# Shaping a nanobody against an excisionase

A phenylalanine on one of the target's helices sits at the heart of this site, among aliphatic side chains, charged residues and a short glycine-containing loop. The target is an excisionase from Pseudomonadota, and the binder is a 124-residue nanobody. Nothing here is measured: all structures and all effects on binding come from a model.

Target: MESDLCTTREAAQRLGVSLRTVQLWVESGVLRAWKTAGGHRRIQVTSVDEILKQRRAALGGAQAPADAAPPFTLVVVEDDPDLLKLYRLQVSSWKLPLRLVTAINGFEGLVRIGETQPQLLISDLNMPGMDGFRMIRSLRASADYKDMEIVAVTALGQAEIADRGGLPEDVKVMTKPVPFSELERLVRAKLAA

Starting nanobody: EVQLVESGGGLVRAGGSLRLSCAASLRTPNIRIDTMGWFRQDPGKEREFVAAIRVDGSRTSYPDSVKGRFTISKDNARNAVYLQMNNLKPEDTAVYYCAVMYRTLGRLPLFAYWGQGTQVTVSS

Here is the predicted structure of the unmutated complex.
Amino acid sequence: MESDLCTTREAAQRLGVSLRTVQLWVESGVLRAWKTAGGHRRIQVTSVDEILKQRRAALGGAQAPADAAPPFTLVVVEDDPDLLKLYRLQVSSWKLPLRLVTAINGFEGLVRIGETQPQLLISDLNMPGMDGFRMIRSLRASADYKDMEIVAVTALGQAEIADRGGLPEDVKVMTKPVPFSELERLVRAKLAA
Amino acid sequence: EVQLVESGGGLVRAGGSLRLSCAASLRTPNIRIDTMGWFRQDPGKEREFVAAIRVDGSRTSYPDSVKGRFTISKDNARNAVYLQMNNLKPEDTAVYYCAVMYRTLGRLPLFAYWGQGTQVTVSS
């Protein structure tokens, strides 16, 4: 019994993921876990091993662990692939110690935000499928992301934003064309903090 | 609160086809699925978005790398999504992960989960 169990921390280290990801996988049933008499959570080692076996067979043992990433993660959500390319070029030119993650819609955006736990989200508002208003409101309704800074970069005017129900007051709005120099100043300020 | 069961991976020759399946099991009755989709990951590379479909509007999304070759479809009664992959290329070799975005009834926020993945290998 005890040799078949590991702690949440041990599972995170073995899987190369954050403690938060381990907790989500336990909640989802991907990792099987029990509480001991003392109330500590223990994870069934076979469920960890099953994941590792599948990853080794599929990925040749490669894992992109979050702990190898720079300490600052920026997620950009934008449905225009040419504009995403421009974001990659401009952010790379800043030569800052940050990880850039891109997404082409709100669904991918939410998945990548949950996966990477960014400090800053830059998002368009008017996107097909899950628009930025829906995504931002969902993020601000969650205690998990209340401290993440959100910047909307949009072609919509103030009247259009108000007609769509507005945005939370703590969301900064910038107007397209994308103001890369202003974004750079914001990121540099957050890195210095 | 959602469990994903993926299937349909395997070995196939270039030019061939595979159909992946993913079924979501809802652990409580107050969960509503919003969107299901697929991501893939090559060894040593970042995970790549492949396809998504909204359950309420039948809207689909694909990156250019798979558009025209891959088709996502849904079965709302089963809370399932399928990925039909045609004209497969060696570059499509990857672990394919199902993902789901869901909410609790009448409330935000939306939540997202990944499946465990299924291997697709395309040989020359």

Numbering runs sequentially along each chain, rather than by an antibody scheme. At the start, binder Thr35, Phe39, Ala52, Ala99 and Met101 surround that phenylalanine, target Phe107. Every edit is in the binder, and each mutant is built on, and compared with, the best design so far.

## 1. Arg59→Ser

Arg59, in CDR2, only grazes target Gly129. Predicted stability is essentially unchanged, and arginine stays. Serine also just brushes Gly129, while the pose shifts and binder Ala112 leaves target Val111. The long, charged side chain apparently contributes little in this setting.

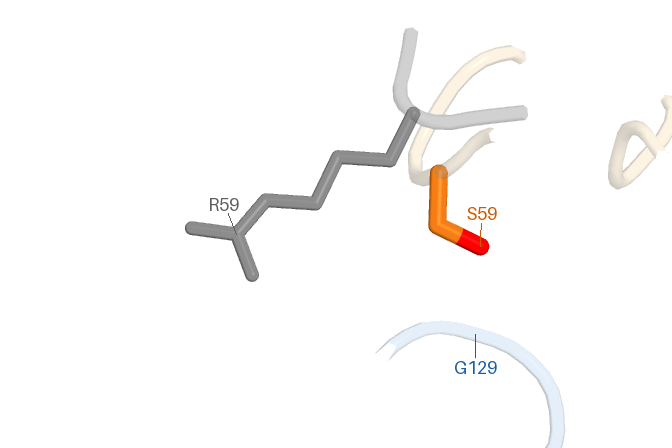
Arg59→Ser near target Gly129, with the old side chain gray, the new one orange and target residues blue. Dashes in these pictures mark polar contacts in a single prediction; the text goes by what most predictions agree on, which may be fewer bonds.

## 2. Gly37→His and Leu110→Gln

Gly37, in CDR1, skims target Phe107. Binder Leu110, in CDR3, packs against target Leu110 and Ser138, and its backbone hydrogen-bonds to Ser138. The pair is predicted to destabilize the complex and is dropped. No reliable pose emerges. Histidine may crowd the interface, or glutamine may be too polar to replace leucine.

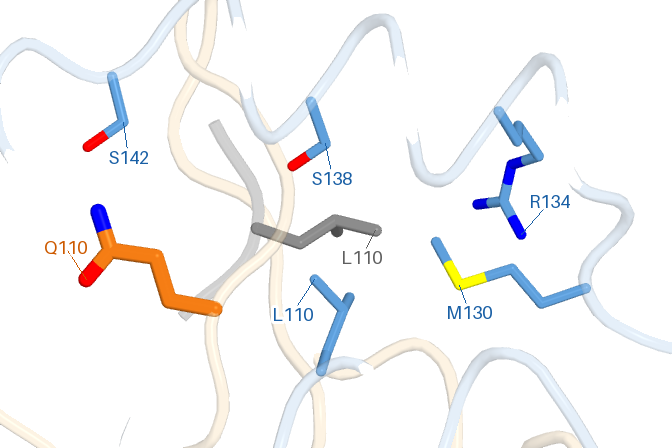
Leu110→Gln, overlaid on the earlier pose, with target Leu110, Met130, Arg134 and Ser138.

## 3. Ala112→Pro

Ala112, in CDR3, rests on target Val111. This edit is predicted to stabilize the complex and is carried forward. Proline reaches both Val111 and Phe107 of the target, probably adding nonpolar surface while stiffening the loop. The pose shifts: binder Arg59 now engages target Met127 and Pro128, and binder Pro63 meets target Ile104.

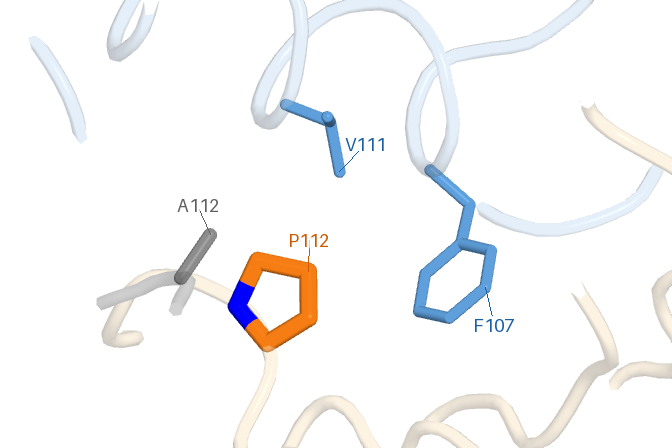
Ala112→Pro beside target Phe107 and Val111.

## 4. Asp34→Tyr and Ala99→Asp

Asp34, in CDR1, forms a salt bridge with target Arg134; Ala99, in CDR3, lies against target Phe107. Destabilization is predicted, so neither edit is kept. The model cannot place this mutant with confidence. Removing the ion pair and putting a carboxylate against a hydrophobic ring are both plausible causes.

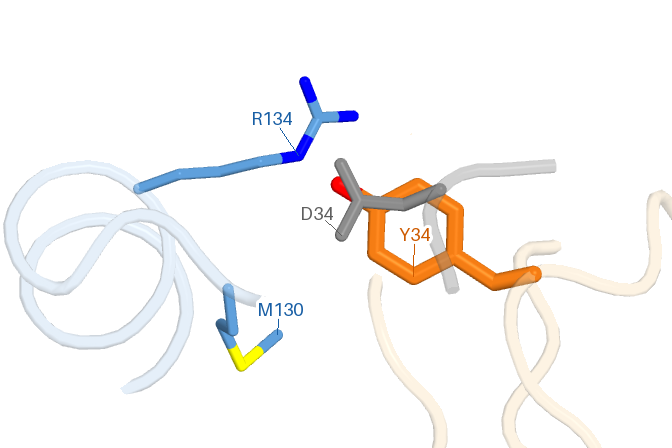
Asp34→Tyr with target Met130 and Arg134.

## 5. Arg103→Lys and Leu108→Ile

In CDR3, Arg103 sits near the like-charged target Arg134, and Leu108 brushes target Ala141. The complex is predicted to be about as stable as before, and both original residues remain. Lysine preserves the like-charge pairing. Isoleucine packs against target Met130 and Arg134, and binder Leu110 gains neighbors, so extra contacts need not bring a predicted gain.

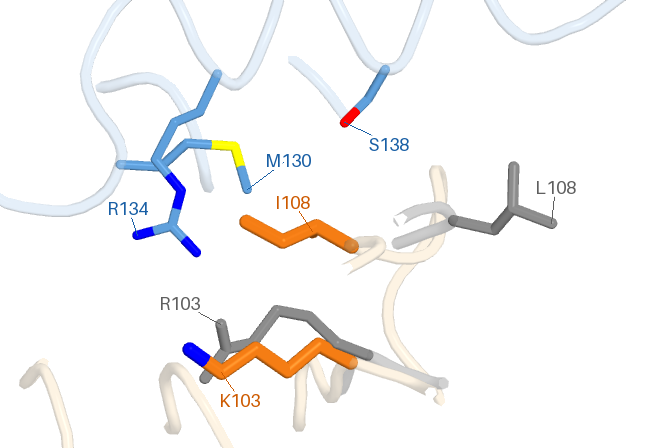
Leu108→Ile and Arg103→Lys with target Met130, Arg134 and Ser138, the old binder overlaid on the new pose.

## 6. Thr35→Ala

Thr35, in CDR1, leans on target Phe107. The model predicts no real change in stability, and threonine is retained. Alanine still reaches the ring, although binder Met101 loses touch with target Met130. The threonine hydroxyl seems dispensable.

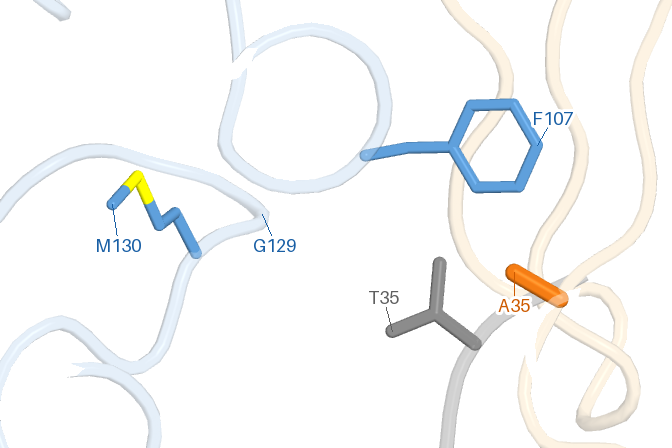
Thr35→Ala with target Phe107, Gly129 and Met130.

## 7. Arg59→Asn

Arg59 now packs against target Pro128 and hydrogen-bonds to the backbone of target Met127. The mutant is predicted to stabilize the complex greatly and becomes the best design so far. Asparagine lies against target Pro128 and Gly129 and bonds to the Gly129 backbone. A short amide probably fits this loop closely, since glycine leaves its backbone accessible. Binder Phe49 also gains contact with target Phe107.

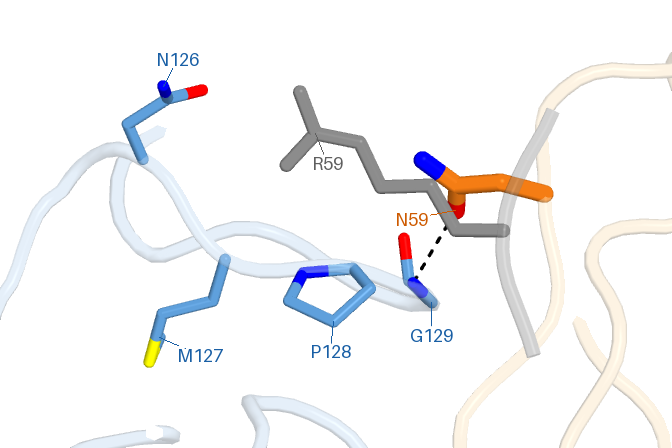
Arg59→Asn beside target Asn126, Met127, Pro128 and Gly129.

## 8. Asn59→Ser

Asn59 holds the target's Pro128–Gly129 loop through packing and a hydrogen bond. Serine is predicted to destabilize the complex, so asparagine stays. The bond survives, but packing on Gly129 is lost, as is the contact between the two chains' Leu110 residues. Asparagine's advantage therefore seems to involve shape as well as hydrogen bonding.

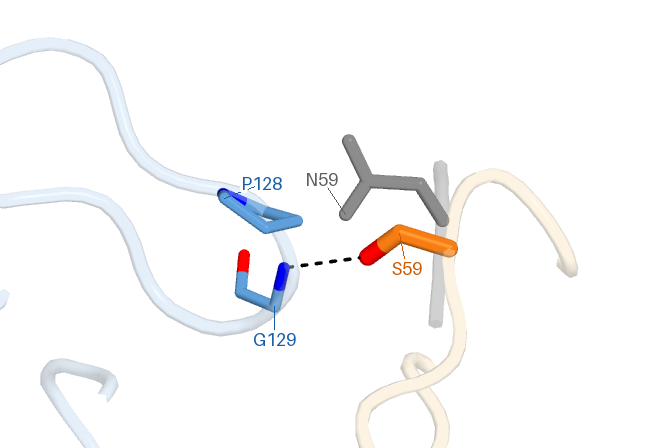
Asn59→Ser with target Pro128 and Gly129.

## 9. Thr35→Leu and Gly37→Tyr

Thr35 packs against target Phe107, which Gly37 scarcely reaches. Together the edits are predicted to destabilize the complex, and they are discarded. Both new residues contact Phe107; tyrosine also bonds to its backbone and touches target Val111. However, the pose moves, binder Asp34 loses its salt bridge, and binder Phe39 leaves target Phe107 and Glu108. The added bulk likely displaces existing interactions.

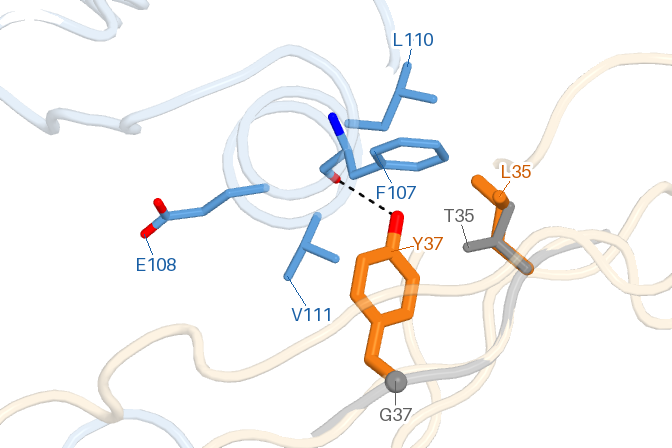
Gly37→Tyr and Thr35→Leu with target Phe107, Glu108, Leu110 and Val111, the old binder overlaid on the new pose.

## 10. Thr60→Ile and Leu108→Val

Thr60, in CDR2, grazes target Pro128 and Gly129, while Leu108 currently rests on target Arg137. A large predicted destabilization rules this pair out. Isoleucine finds no steady partner, valine only brushes target Ser138, and binder Phe49, Arg54 and Ser61 each lose a contact. These peripheral changes do not readily explain so large an effect.

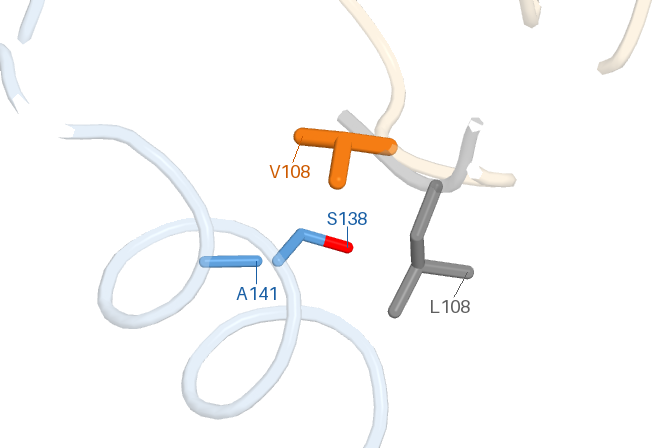
Leu108→Val with target Ser138 and Ala141, the old binder overlaid on the new pose.

## 11. Ser58→Gly and Met101→Ala

Ser58, in CDR2, has no consistent target contact. Met101, in CDR3, packs against target Phe107, Leu110 and Met130. The pair is predicted to stabilize the complex substantially, and both edits are carried forward. Gly58 stays clear of the target, Ala101 keeps only Phe107, and binder Arg54 trades packing on target Arg134 for Met130. Alanine may relieve crowding, or glycine may ease the CDR2 turn; their effects cannot be separated.

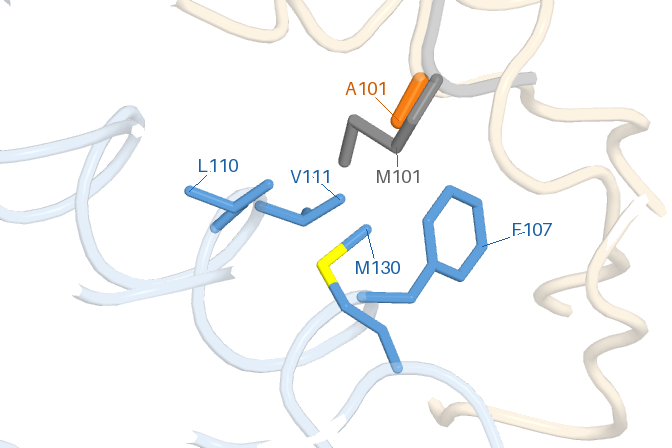
Met101→Ala with target Phe107, Leu110, Val111 and Met130.

## 12. Gly37→Lys and Ser61→Ala

Gly37 lies just within reach of target Phe107, and Ser61, in CDR2, packs against and hydrogen-bonds to target Asn105. The prediction is a sharply destabilized complex, and the mutant is set aside. Its pose is uncertain. Lysine may force bulk and charge into a nonpolar patch, while alanine lacks the bonding hydroxyl.

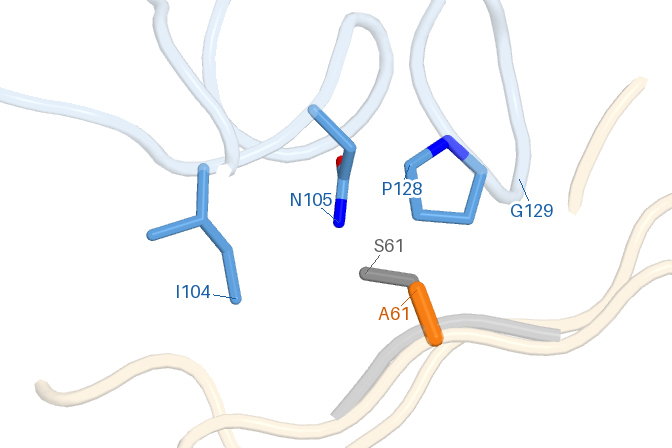
Ser61→Ala, overlaid on the earlier pose, with target Ile104, Asn105, Pro128 and Gly129.

## 13. Asp34→Asn and Ala101→Ser

Asp34 packs and pairs with target Arg134, and Ala101 touches target Phe107. These edits are predicted to destabilize the complex severely and are not adopted. No trustworthy pose is found. Although sizes hardly change, asparagine removes a charge and serine brings a hydroxyl to a hydrophobic spot; either could be responsible.

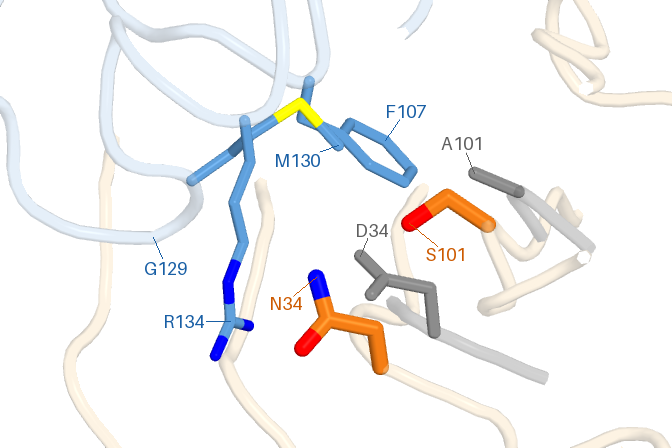
Ala101→Ser and Asp34→Asn with target Phe107, Gly129, Met130 and Arg134.

## 14. Arg54→Ser

Arg54, in CDR2, packs against target Gly129 and Met130, close to the positive charge of target Arg134. Shortening it is predicted to destabilize the complex, so arginine remains. Serine makes no lasting contact, and binder Asn59 loses its bond to Gly129, although binder Glu46 gains a salt bridge with target Arg99. Arginine's packing apparently outweighs any repulsion.

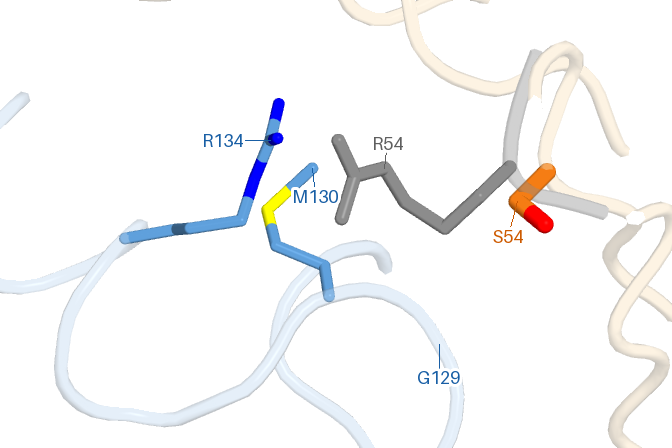
Arg54→Ser with target Gly129, Met130 and Arg134.

## 15. Ala99→Pro

Ala99 sits against target Phe107 at the base of CDR3. Proline is predicted to destabilize the complex strongly and is rejected. It still touches the ring, but binder Pro109 leaves target Ala141, and binder Leu110 leaves target Leu110 and Met130. Lacking a backbone NH, proline may distort the strand that supports CDR3.

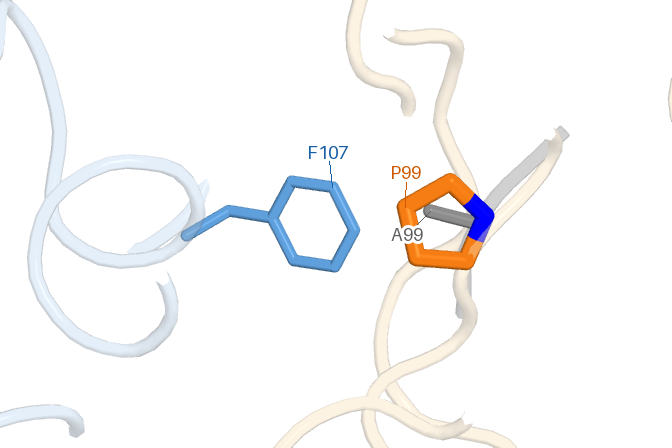
Ala99→Pro beside target Phe107.

## 16. Leu108→Asp

Leu108 now rests on target Ala141. Predicted stability hardly moves, and leucine is kept. Aspartate only skims target Ser138 and Ala141, suggesting an edge position where solvent can accommodate a charge.

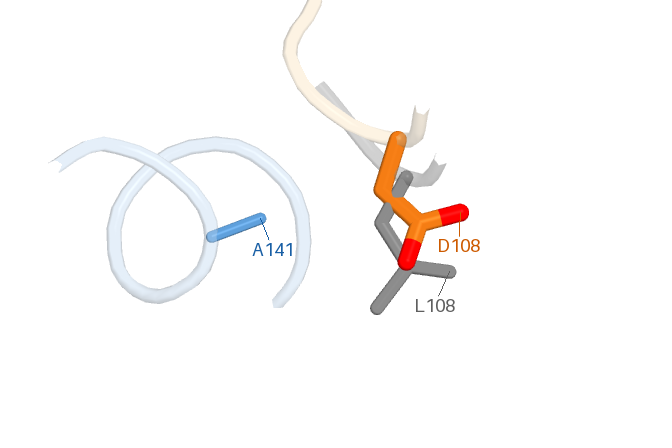
Leu108→Asp near target Ala141.

## The resulting design

The best design overall is mutant 11, carrying Ser58→Gly, Arg59→Asn, Met101→Ala and Ala112→Pro. Its interface is modelled with confidence, and its complex is predicted to be far more stable than the starting one.

Final nanobody: EVQLVESGGGLVRAGGSLRLSCAASLRTPNIRIDTMGWFRQDPGKEREFVAAIRVDGGNTSYPDSVKGRFTISKDNARNAVYLQMNNLKPEDTAVYYCAVAYRTLGRLPLFPYWGQGTQVTVSS

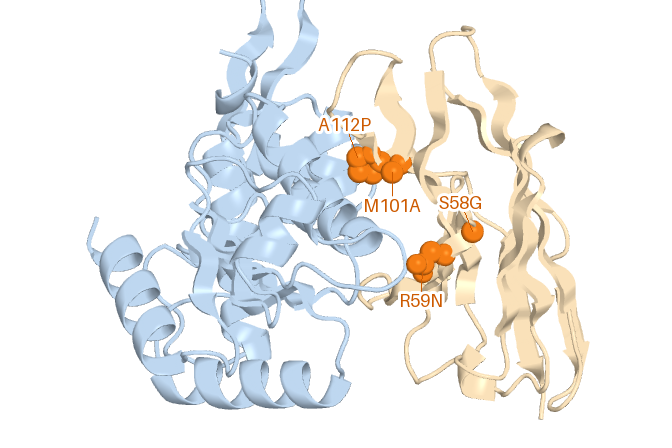
The final complex, with the target pale blue, the binder pale orange and side chains that differ from the start as orange spheres.

## What this target wants

The predictions favor compact residues around target Phe107: threonine or alanine at binder position 35, glycine at 37, and alanine at 99 and 101. Binder Phe39, Phe49, Leu110, Pro112 and Trp114 supply further nonpolar packing across target Ile104, Phe107, Leu110 and Val111.

At the target's Pro128–Met130 loop, the favored partners are the short amide of binder Asn59 and the long side chain of binder Arg54. The favored design also pairs binder Asp34 with target Arg134, binder Arg47 with target Glu115, and binder Ser61 with target Asn105, though none of these residues is edited alone.

The predictions argue against proline at binder position 99 and serine at 54 or 59. On the weaker evidence of paired edits, they also discourage bulk at 37, polar groups at 99, 101 or 110, and loss of the negative charge at 34.